Client: The target is a DUF3024 domain-containing protein from Pseudonocardia: MPMPKEYQPLLSRWCAERVPEQARGSLQVAYTIHGDEITIVERRPPTYPELNSAWSATPVARLRYNAPEKGLWRIYLPTGGDEPGWKRYDHSPASTLEPLLDEIAADPTSIFWG

The starting antibody Fv, numbered sequentially along each chain, is: VH: QVQLQESGPGLVKPSETLSLTCTVSGFLVALFNLHWVRQAPGKGLEWLGVIRRSGSTSYNTPFTSRLTISVDTSKNQFSLKLSSVTAADTAVYYCARGVHSGMGHWGQGTLVTVSS VL: EIVLTQSPDFQSVTPKEKVTITCRASQSVYFLLHWYQQKPDQSPKLLIKHASQLMSGIPSRFSGSGSGTDFTLTINSLEAEDAATYYCQQLNSLPLTFGQGTKLEIK

A model of the two together, with the target as the first chain:
Amino acid sequence: MPMPKEYQPLLSRWCAERVPEQARGSLQVAYTIHGDEITIVERRPPTYPELNSAWSATPVARLRYNAPEKGLWRIYLPTGGDEPGWKRYDHSPASTLEPLLDEIAADPTSIFWG
Amino acid sequence: QVQLQESGPGLVKPSETLSLTCTVSGFLVALFNLHWVRQAPGKGLEWLGVIRRSGSTSYNTPFTSRLTISVDTSKNQFSLKLSSVTAADTAVYYCARGVHSGMGHWGQGTLVTVSS
Amino acid sequence: EIVLTQSPDFQSVTPKEKVTITCRASQSVYFLLHWYQQKPDQSPKLLIKHASQLMSGIPSRFSGSGSGTDFTLTINSLEAEDAATYYCQQLNSLPLTFGQGTKLEIK
Repeated sequence: MPMPKEYQPLLSRWCAERVPEQARGSLQVAYTIHGDEITIVERRPPTYPELNSAWSATPVARLRYNAPEKGLWRIYLPTGGDEPGWKRYDHSPASTLEPLLDEIAADPTSIFWG
Repeated sequence: QVQLQESGPGLVKPSETLSLTCTVSGFLVALFNLHWVRQAPGKGLEWLGVIRRSGSTSYNTPFTSRLTISVDTSKNQFSLKLSSVTAADTAVYYCARGVHSGMGHWGQGTLVTVSS
Repeated sequence: EIVLTQSPDFQSVTPKEKVTITCRASQSVYFLLHWYQQKPDQSPKLLIKHASQLMSGIPSRFSGSGSGTDFTLTINSLEAEDAATYYCQQLNSLPLTFGQGTKLEIK
């Protein structure tokens, strides 16, 4: 099943809500879509901009289609490294997208935001 | 640079409330999960609780009735109140910031002694 | 509540030796296990996240391995500055819990 177009404004709004106005110069929350995956990242400006001007992009969570015909997703956690692996987040069942975004925001096990 | 510093009275009488403040610099408290951990003299680390970015809290089971963790975004601080203390609450208290599934930054710790 | 049991509680070690510390969880924590180092009169320092990922600035003599219930912290060639207490910590479920600690001394 193709990804519904309404997910893009949902994700954009959800990401913007993660960052209070006063922090916008020092923090972004963003997403990327690649195939059946949505990756949430946290971006921060470089510590030494004269040496490296690129903002960082640190993975927070990934959402993968679990049953695309039913619109069901699952959350995955980054497992670390320069190219992180991904492990299923077992504290949430497969679900539609919005409850999973709520889970990441609420962070009940304190795993996503630290 | 990210820094956390605990402050509060070093001596608290039994049955009273232990109150500590964590003052931070280099980050906004509103953007992170914030933890309290304690360590009794000569003992291991004990997680007390967390206040999340959402404002929700979770406390370790023995403390659910006595512990309050709160945040003050205008002062960029978060705090701990532990009521009805006894000598068993004597410990070094640490505040910590979560970083990607861990407590990556810790305060220096402050000893609180519960004694008459 | 997930109980983490470390072994040994205490070990006296000669410099340059290989040191192995274990952490066993009472139920699976998958890869959601961290290792901390605490030197005397200092706050804990995160060494390894997610069982095996060294934090930035940690010497390569430190490594971690394991998944599920059995985890190992290894120091391949112990240096005097590694004298400390080491704690494992799980993040699979609340309450967050630490192992009881393993104290390493030099000699």

Consultant: None of these binders has been made or tested, so all structures and binding effects are predictions.

Client: Suppose the first step changes light tyrosine 30 to phenylalanine and light leucine 91 to tyrosine. What happens to binding?

Consultant: Predicted binding stays about the same, so the start remains the reference, our best design so far. Without its hydroxyl, light Phe30 loses the hydrogen bond to target Asp90, while light Tyr91 rests more fully against target Ile111. The effects may cancel.

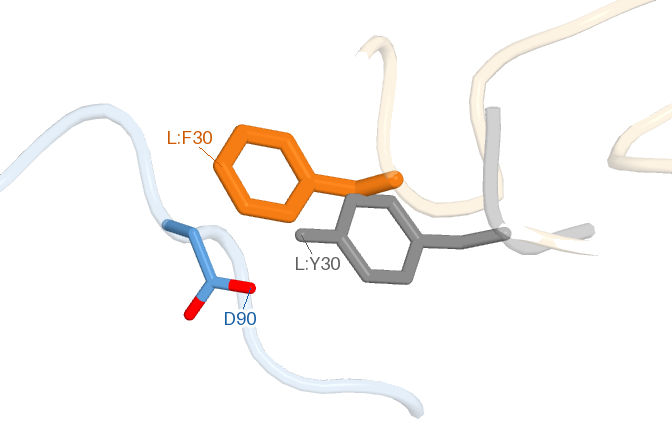
Light tyrosine 30 to phenylalanine beside target Asp90, with the old side chain gray, the new one orange and target residues blue. Only one of the repeated predictions is pictured each time, with dashes for its possible hydrogen bonds; the description keeps to bonds found in a majority of the models.

Client: Can a variant with heavy histidine 100 to tyrosine and heavy serine 101 to isoleucine out-bind the reference?

Consultant: No, it is predicted to fall short. In the reference, heavy His100 touches target Thr58, and heavy Ser101 hydrogen-bonds to the backbone of target Ile111. Isoleucine's side chain cannot make that bond, but the variant has no reliable pose to confirm the cause.

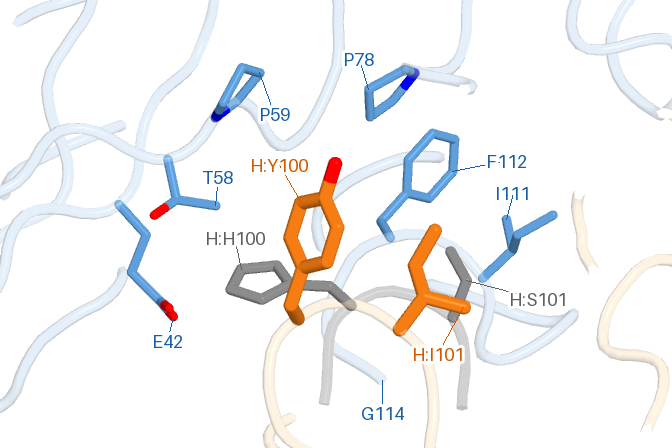
Heavy histidine 100 to tyrosine and serine 101 to isoleucine, near target Glu42, Thr58 and Ile111.

Client: Before I order heavy phenylalanine 32 to valine with light leucine 94 to phenylalanine, does the pair hurt binding?

Consultant: Yes, predicted binding suffers. Heavy Phe32 lies against target Arg44, and light Leu94 against target Thr109. Valine may be too short or phenylalanine too bulky, though the new geometry is too uncertain to tell.

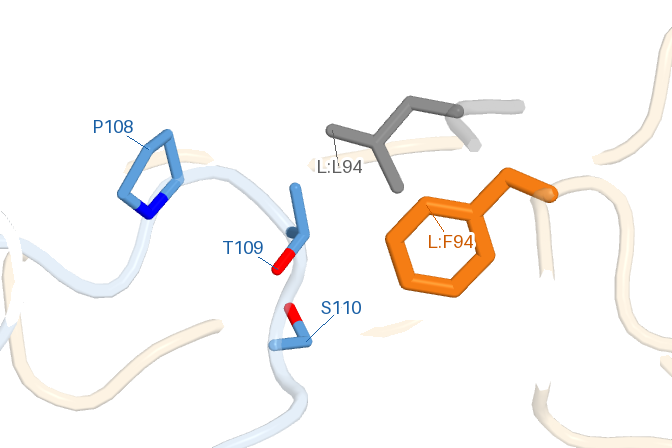
Light leucine 94 to phenylalanine, near target Pro108, Thr109 and Ser110.

Client: Is the interaction likely to be reinforced by heavy arginine 52 to methionine with light serine 93 to asparagine?

Consultant: No, the prediction is that it weakens. Heavy Arg52 donates hydrogen bonds to the backbone of target Asp107 and Pro108, which methionine's side chain cannot do, whereas light Ser93 has no stable contact. I suspect the lost arginine, but the variant cannot be placed with confidence.

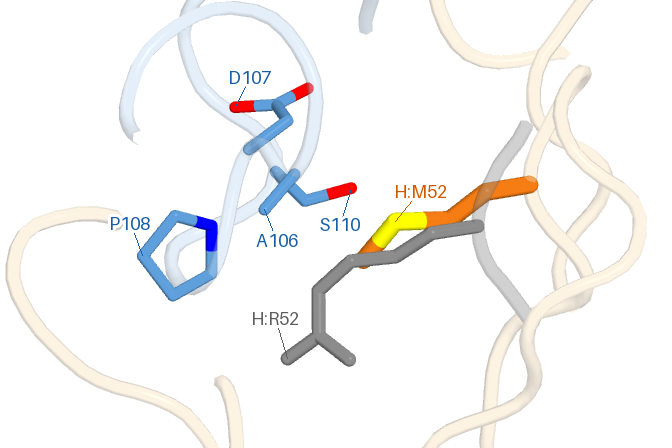
Heavy arginine 52 to methionine, near target Asp107, Pro108 and Ser110.

Client: What happens if I introduce heavy glycine 102 to histidine?

Consultant: Computed binding decreases. Heavy Gly102 has no consistent target contact and the variant's pose is unresolved, so contacts don't explain this. The loop may need glycine's smallness or flexibility.

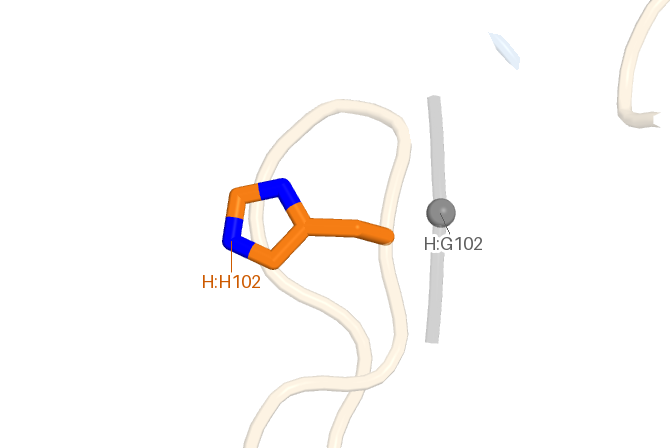
Heavy glycine 102 to histidine, with no target residue close enough to draw.

Client: Can heavy leucine 31 to alanine beat the reference?

Consultant: Yes, by a large predicted margin, and it becomes the reference. Heavy Leu31 leans on target Pro20 and Leu27, whereas the alanine hydrogen-bonds through its backbone to target Arg44. Light Leu94 also gains contact with target Pro108. The smaller side chain probably lets the loop seat better, even though heavy Arg53 now approaches the like-charged target Arg44.

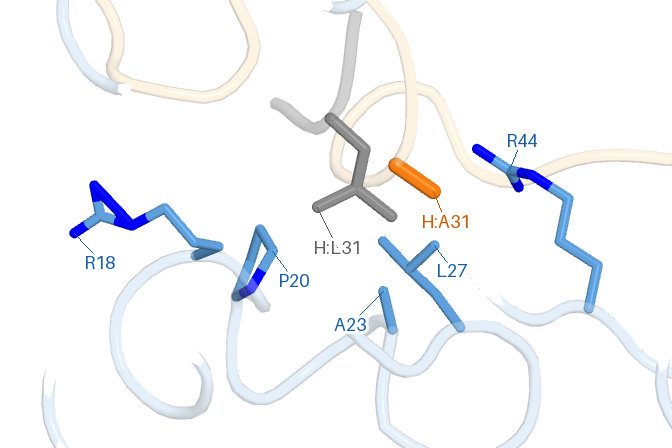
Heavy leucine 31 to alanine, near target Pro20, Leu27 and Arg44.

Client: Does light tyrosine 30 to glutamate hurt binding?

Consultant: Yes, it is expected to. The tyrosine only grazes target Asp90 in this reference. Glutamate reaches target Lys87 but puts a negative charge beside that aspartate, and repulsion plausibly outweighs the gain.

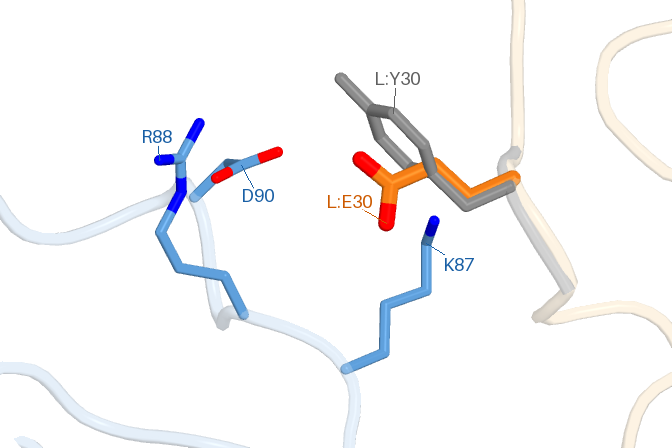
Light tyrosine 30 to glutamate, near target Lys87, Arg88 and Asp90.

Client: Is light phenylalanine 31 to tyrosine likely to reinforce the interaction?

Consultant: No, it is predicted to undermine it. Light Phe31 nestles against target Leu77, Thr79 and Lys87, and tyrosine keeps only the threonine contact. Its hydroxyl may fit poorly against the leucine and the lysine's hydrocarbon stem.

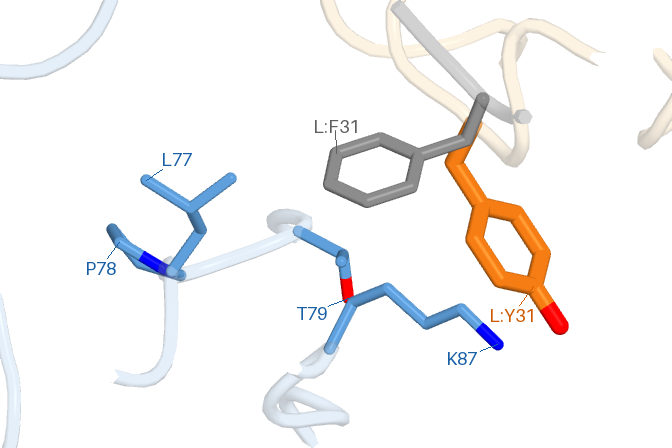
Light phenylalanine 31 to tyrosine, near target Leu77, Thr79 and Lys87.

Client: Say this step combines heavy histidine 35 to serine with light serine 93 to asparagine. How does binding respond?

Consultant: Predicted binding drops sharply. Heavy His35 hydrogen-bonds to the backbone of target Gly114, and serine seems too short to reach. Heavy His100 also loses its hold on target Glu42, and new bonds elsewhere don't compensate. Light 93 merely trades a glancing contact with target Thr109 for one with His91, so the heavy substitution is the likelier cause.

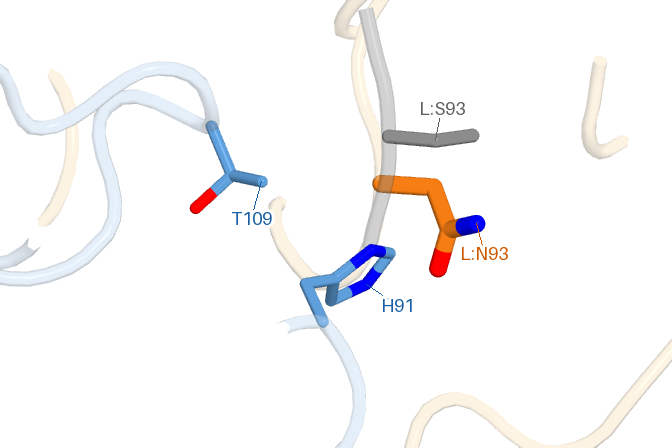
Light serine 93 to asparagine, near target His91 and Thr109.

Client: Can heavy arginine 53 to isoleucine plus heavy histidine 100 to tyrosine out-bind the reference?

Consultant: No, modelled binding falls short. Target Glu42 loses both a salt bridge from heavy Arg53 and a hydrogen bond from heavy His100. The isoleucine touches target Pro20, and the tyrosine target Thr58 and Pro78, but such packing apparently cannot replace polar partners for the carboxylate.

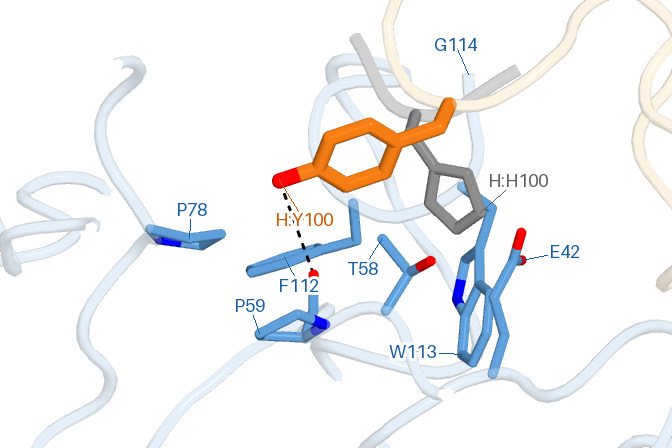
Heavy histidine 100 to tyrosine, near target Glu42, Thr58 and Pro78.

Client: Before light phenylalanine 31 to leucine goes on the order sheet, does it cost any binding?

Consultant: Yes, predicted binding weakens. Leucine keeps none of the ring's contacts with target Leu77, Thr79 and Lys87, and heavy His100 lets go of target Glu42. Hydrophobicity alone seems insufficient without the ring's reach and flat face.

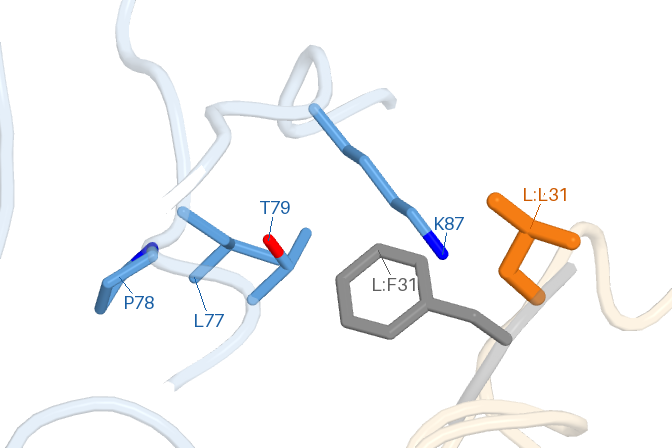
Light phenylalanine 31 to leucine, near target Leu77, Thr79 and Lys87.

Client: Are heavy phenylalanine 32 to tyrosine and light leucine 91 to glutamine likely to strengthen the interaction?

Consultant: Yes, that is the prediction, and both enter the reference. Heavy Tyr32 stays against target Arg44 and adds a hydrogen bond to it, although heavy Ala31 loses its own. Light Gln91 preserves the contact with target Ile111 while adding bonds to target Thr109 and Ser110. Each adds polar bonding without giving up its packing, so either or both could be responsible.

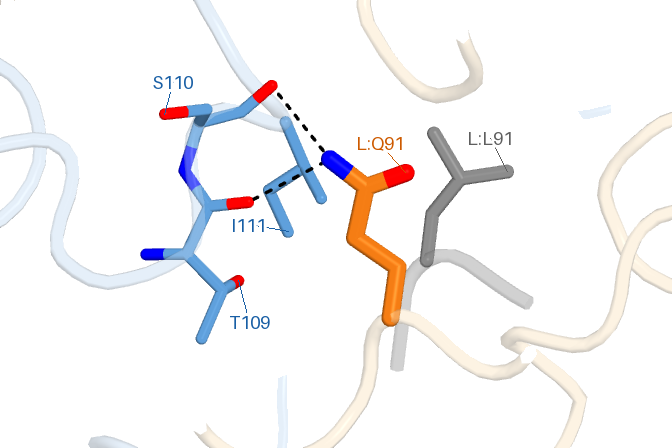
Light leucine 91 to glutamine, near target Thr109, Ser110 and Ile111.

Client: What happens with heavy alanine 31 to leucine and light glutamine 91 to threonine?

Consultant: Computed binding falls steeply. Heavy Leu31 presses on target Pro20 and Leu27, where alanine only skims the latter, and the pose shifts. Light Thr91 loses the bonds to target Thr109 and Ser110. The earlier alanine step implicates leucine's bulk, though both substitutions may contribute.

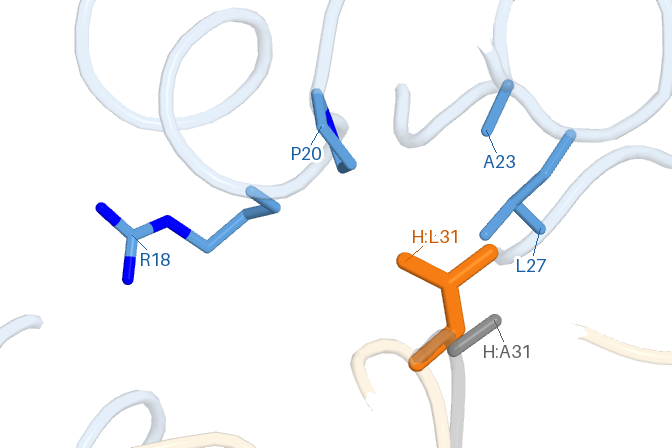
Heavy alanine 31 to leucine, near target Pro20, Ala23 and Leu27.

Client: Can heavy tyrosine 32 to methionine outdo the reference?

Consultant: No, it is expected to bind less well. Methionine only brushes target Arg44 and Trp113, giving up tyrosine's packing and hydrogen bond with that arginine. An aromatic ring probably suits the flat, charged guanidinium group better.

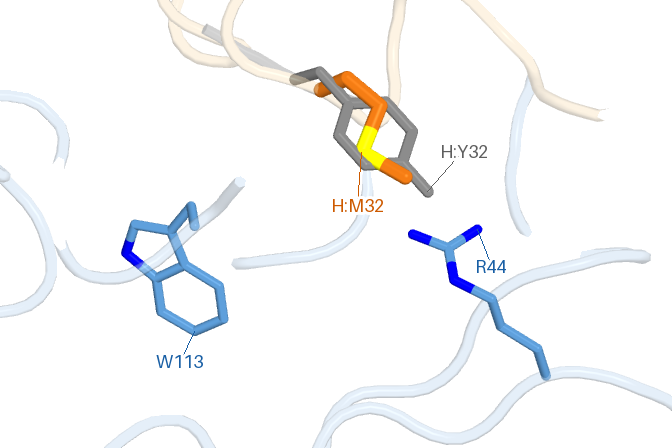
Heavy tyrosine 32 to methionine, near target Arg44 and Trp113.

Client: Would light phenylalanine 31 to aspartate harm binding?

Consultant: Yes, modelled binding suffers. Aspartate retains target Lys87 but loses Leu77 and Thr79, and hydrogen bonds elsewhere disappear. A complementary charge seems a poor exchange for the ring.

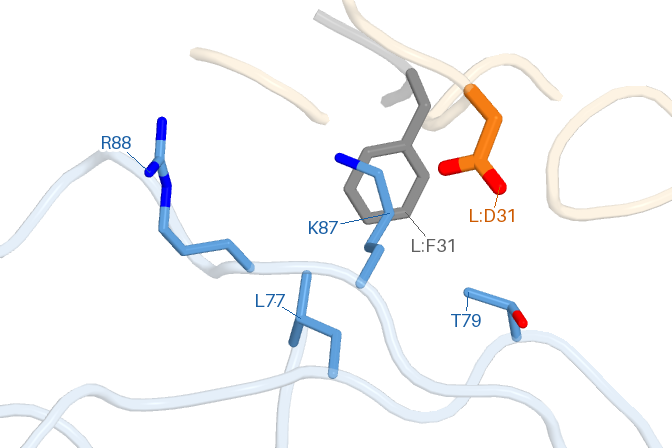
Light phenylalanine 31 to aspartate, near target Leu77, Thr79 and Lys87.

Client: Is the interaction likely to be reinforced by heavy serine 101 to glycine with light tyrosine 30 to serine?

Consultant: Yes, it is predicted to tighten, and both join the reference. Light Ser30 hydrogen-bonds to target Asp90, replacing tyrosine's bond to the backbone of target Arg88. Heavy Gly101 gives up most contact with target Ile111, while heavy His35 and Val99 gain bonds to the backbone of target Gly114. Glycine may let its loop settle, but the two effects cannot be separated.

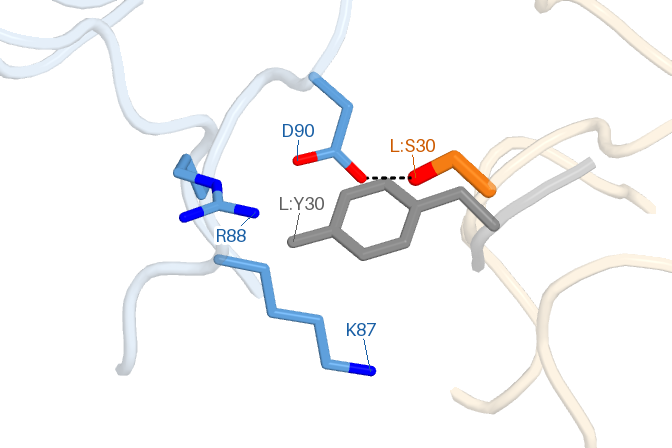
Light tyrosine 30 to serine, near target Lys87, Arg88 and Asp90.

Client: Which design ranks best overall?

Consultant: The one carrying heavy Ala31, Tyr32 and Gly101 with light Ser30 and Gln91. It is predicted to bind far better than the start, with a confidently modelled interface: VH: QVQLQESGPGLVKPSETLSLTCTVSGFLVAAYNLHWVRQAPGKGLEWLGVIRRSGSTSYNTPFTSRLTISVDTSKNQFSLKLSSVTAADTAVYYCARGVHGGMGHWGQGTLVTVSS VL: EIVLTQSPDFQSVTPKEKVTITCRASQSVSFLLHWYQQKPDQSPKLLIKHASQLMSGIPSRFSGSGSGTDFTLTINSLEAEDAATYYCQQQNSLPLTFGQGTKLEIK

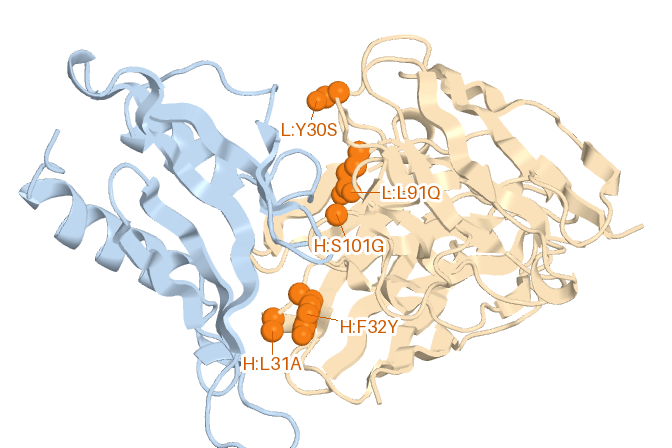
The whole final complex, target pale blue and binder pale orange, with side chains that differ from the start as orange spheres.

Client: So what does this target want from a binder?

Consultant: The predictions favor hydrogen-bonding partners for the target's terminal loop, Asp107 to Gly114, especially its backbone. Heavy Asn33, His35 and Arg52 and light Gln91 supply them. On the target's strands, they favor heavy Arg53 and His100 facing target Glu42, tyrosine at heavy 32 against target Arg44, and phenylalanine at light 31 over target Leu77 and Lys87.

They also favor small residues at heavy 31 and 102 and, on paired evidence only, glycine at heavy 101 with serine at light 30. Avoid bulk at those heavy positions, negative charge beside target Asp90, replacing light Phe31, and trading polar anchors for plain hydrophobic contact.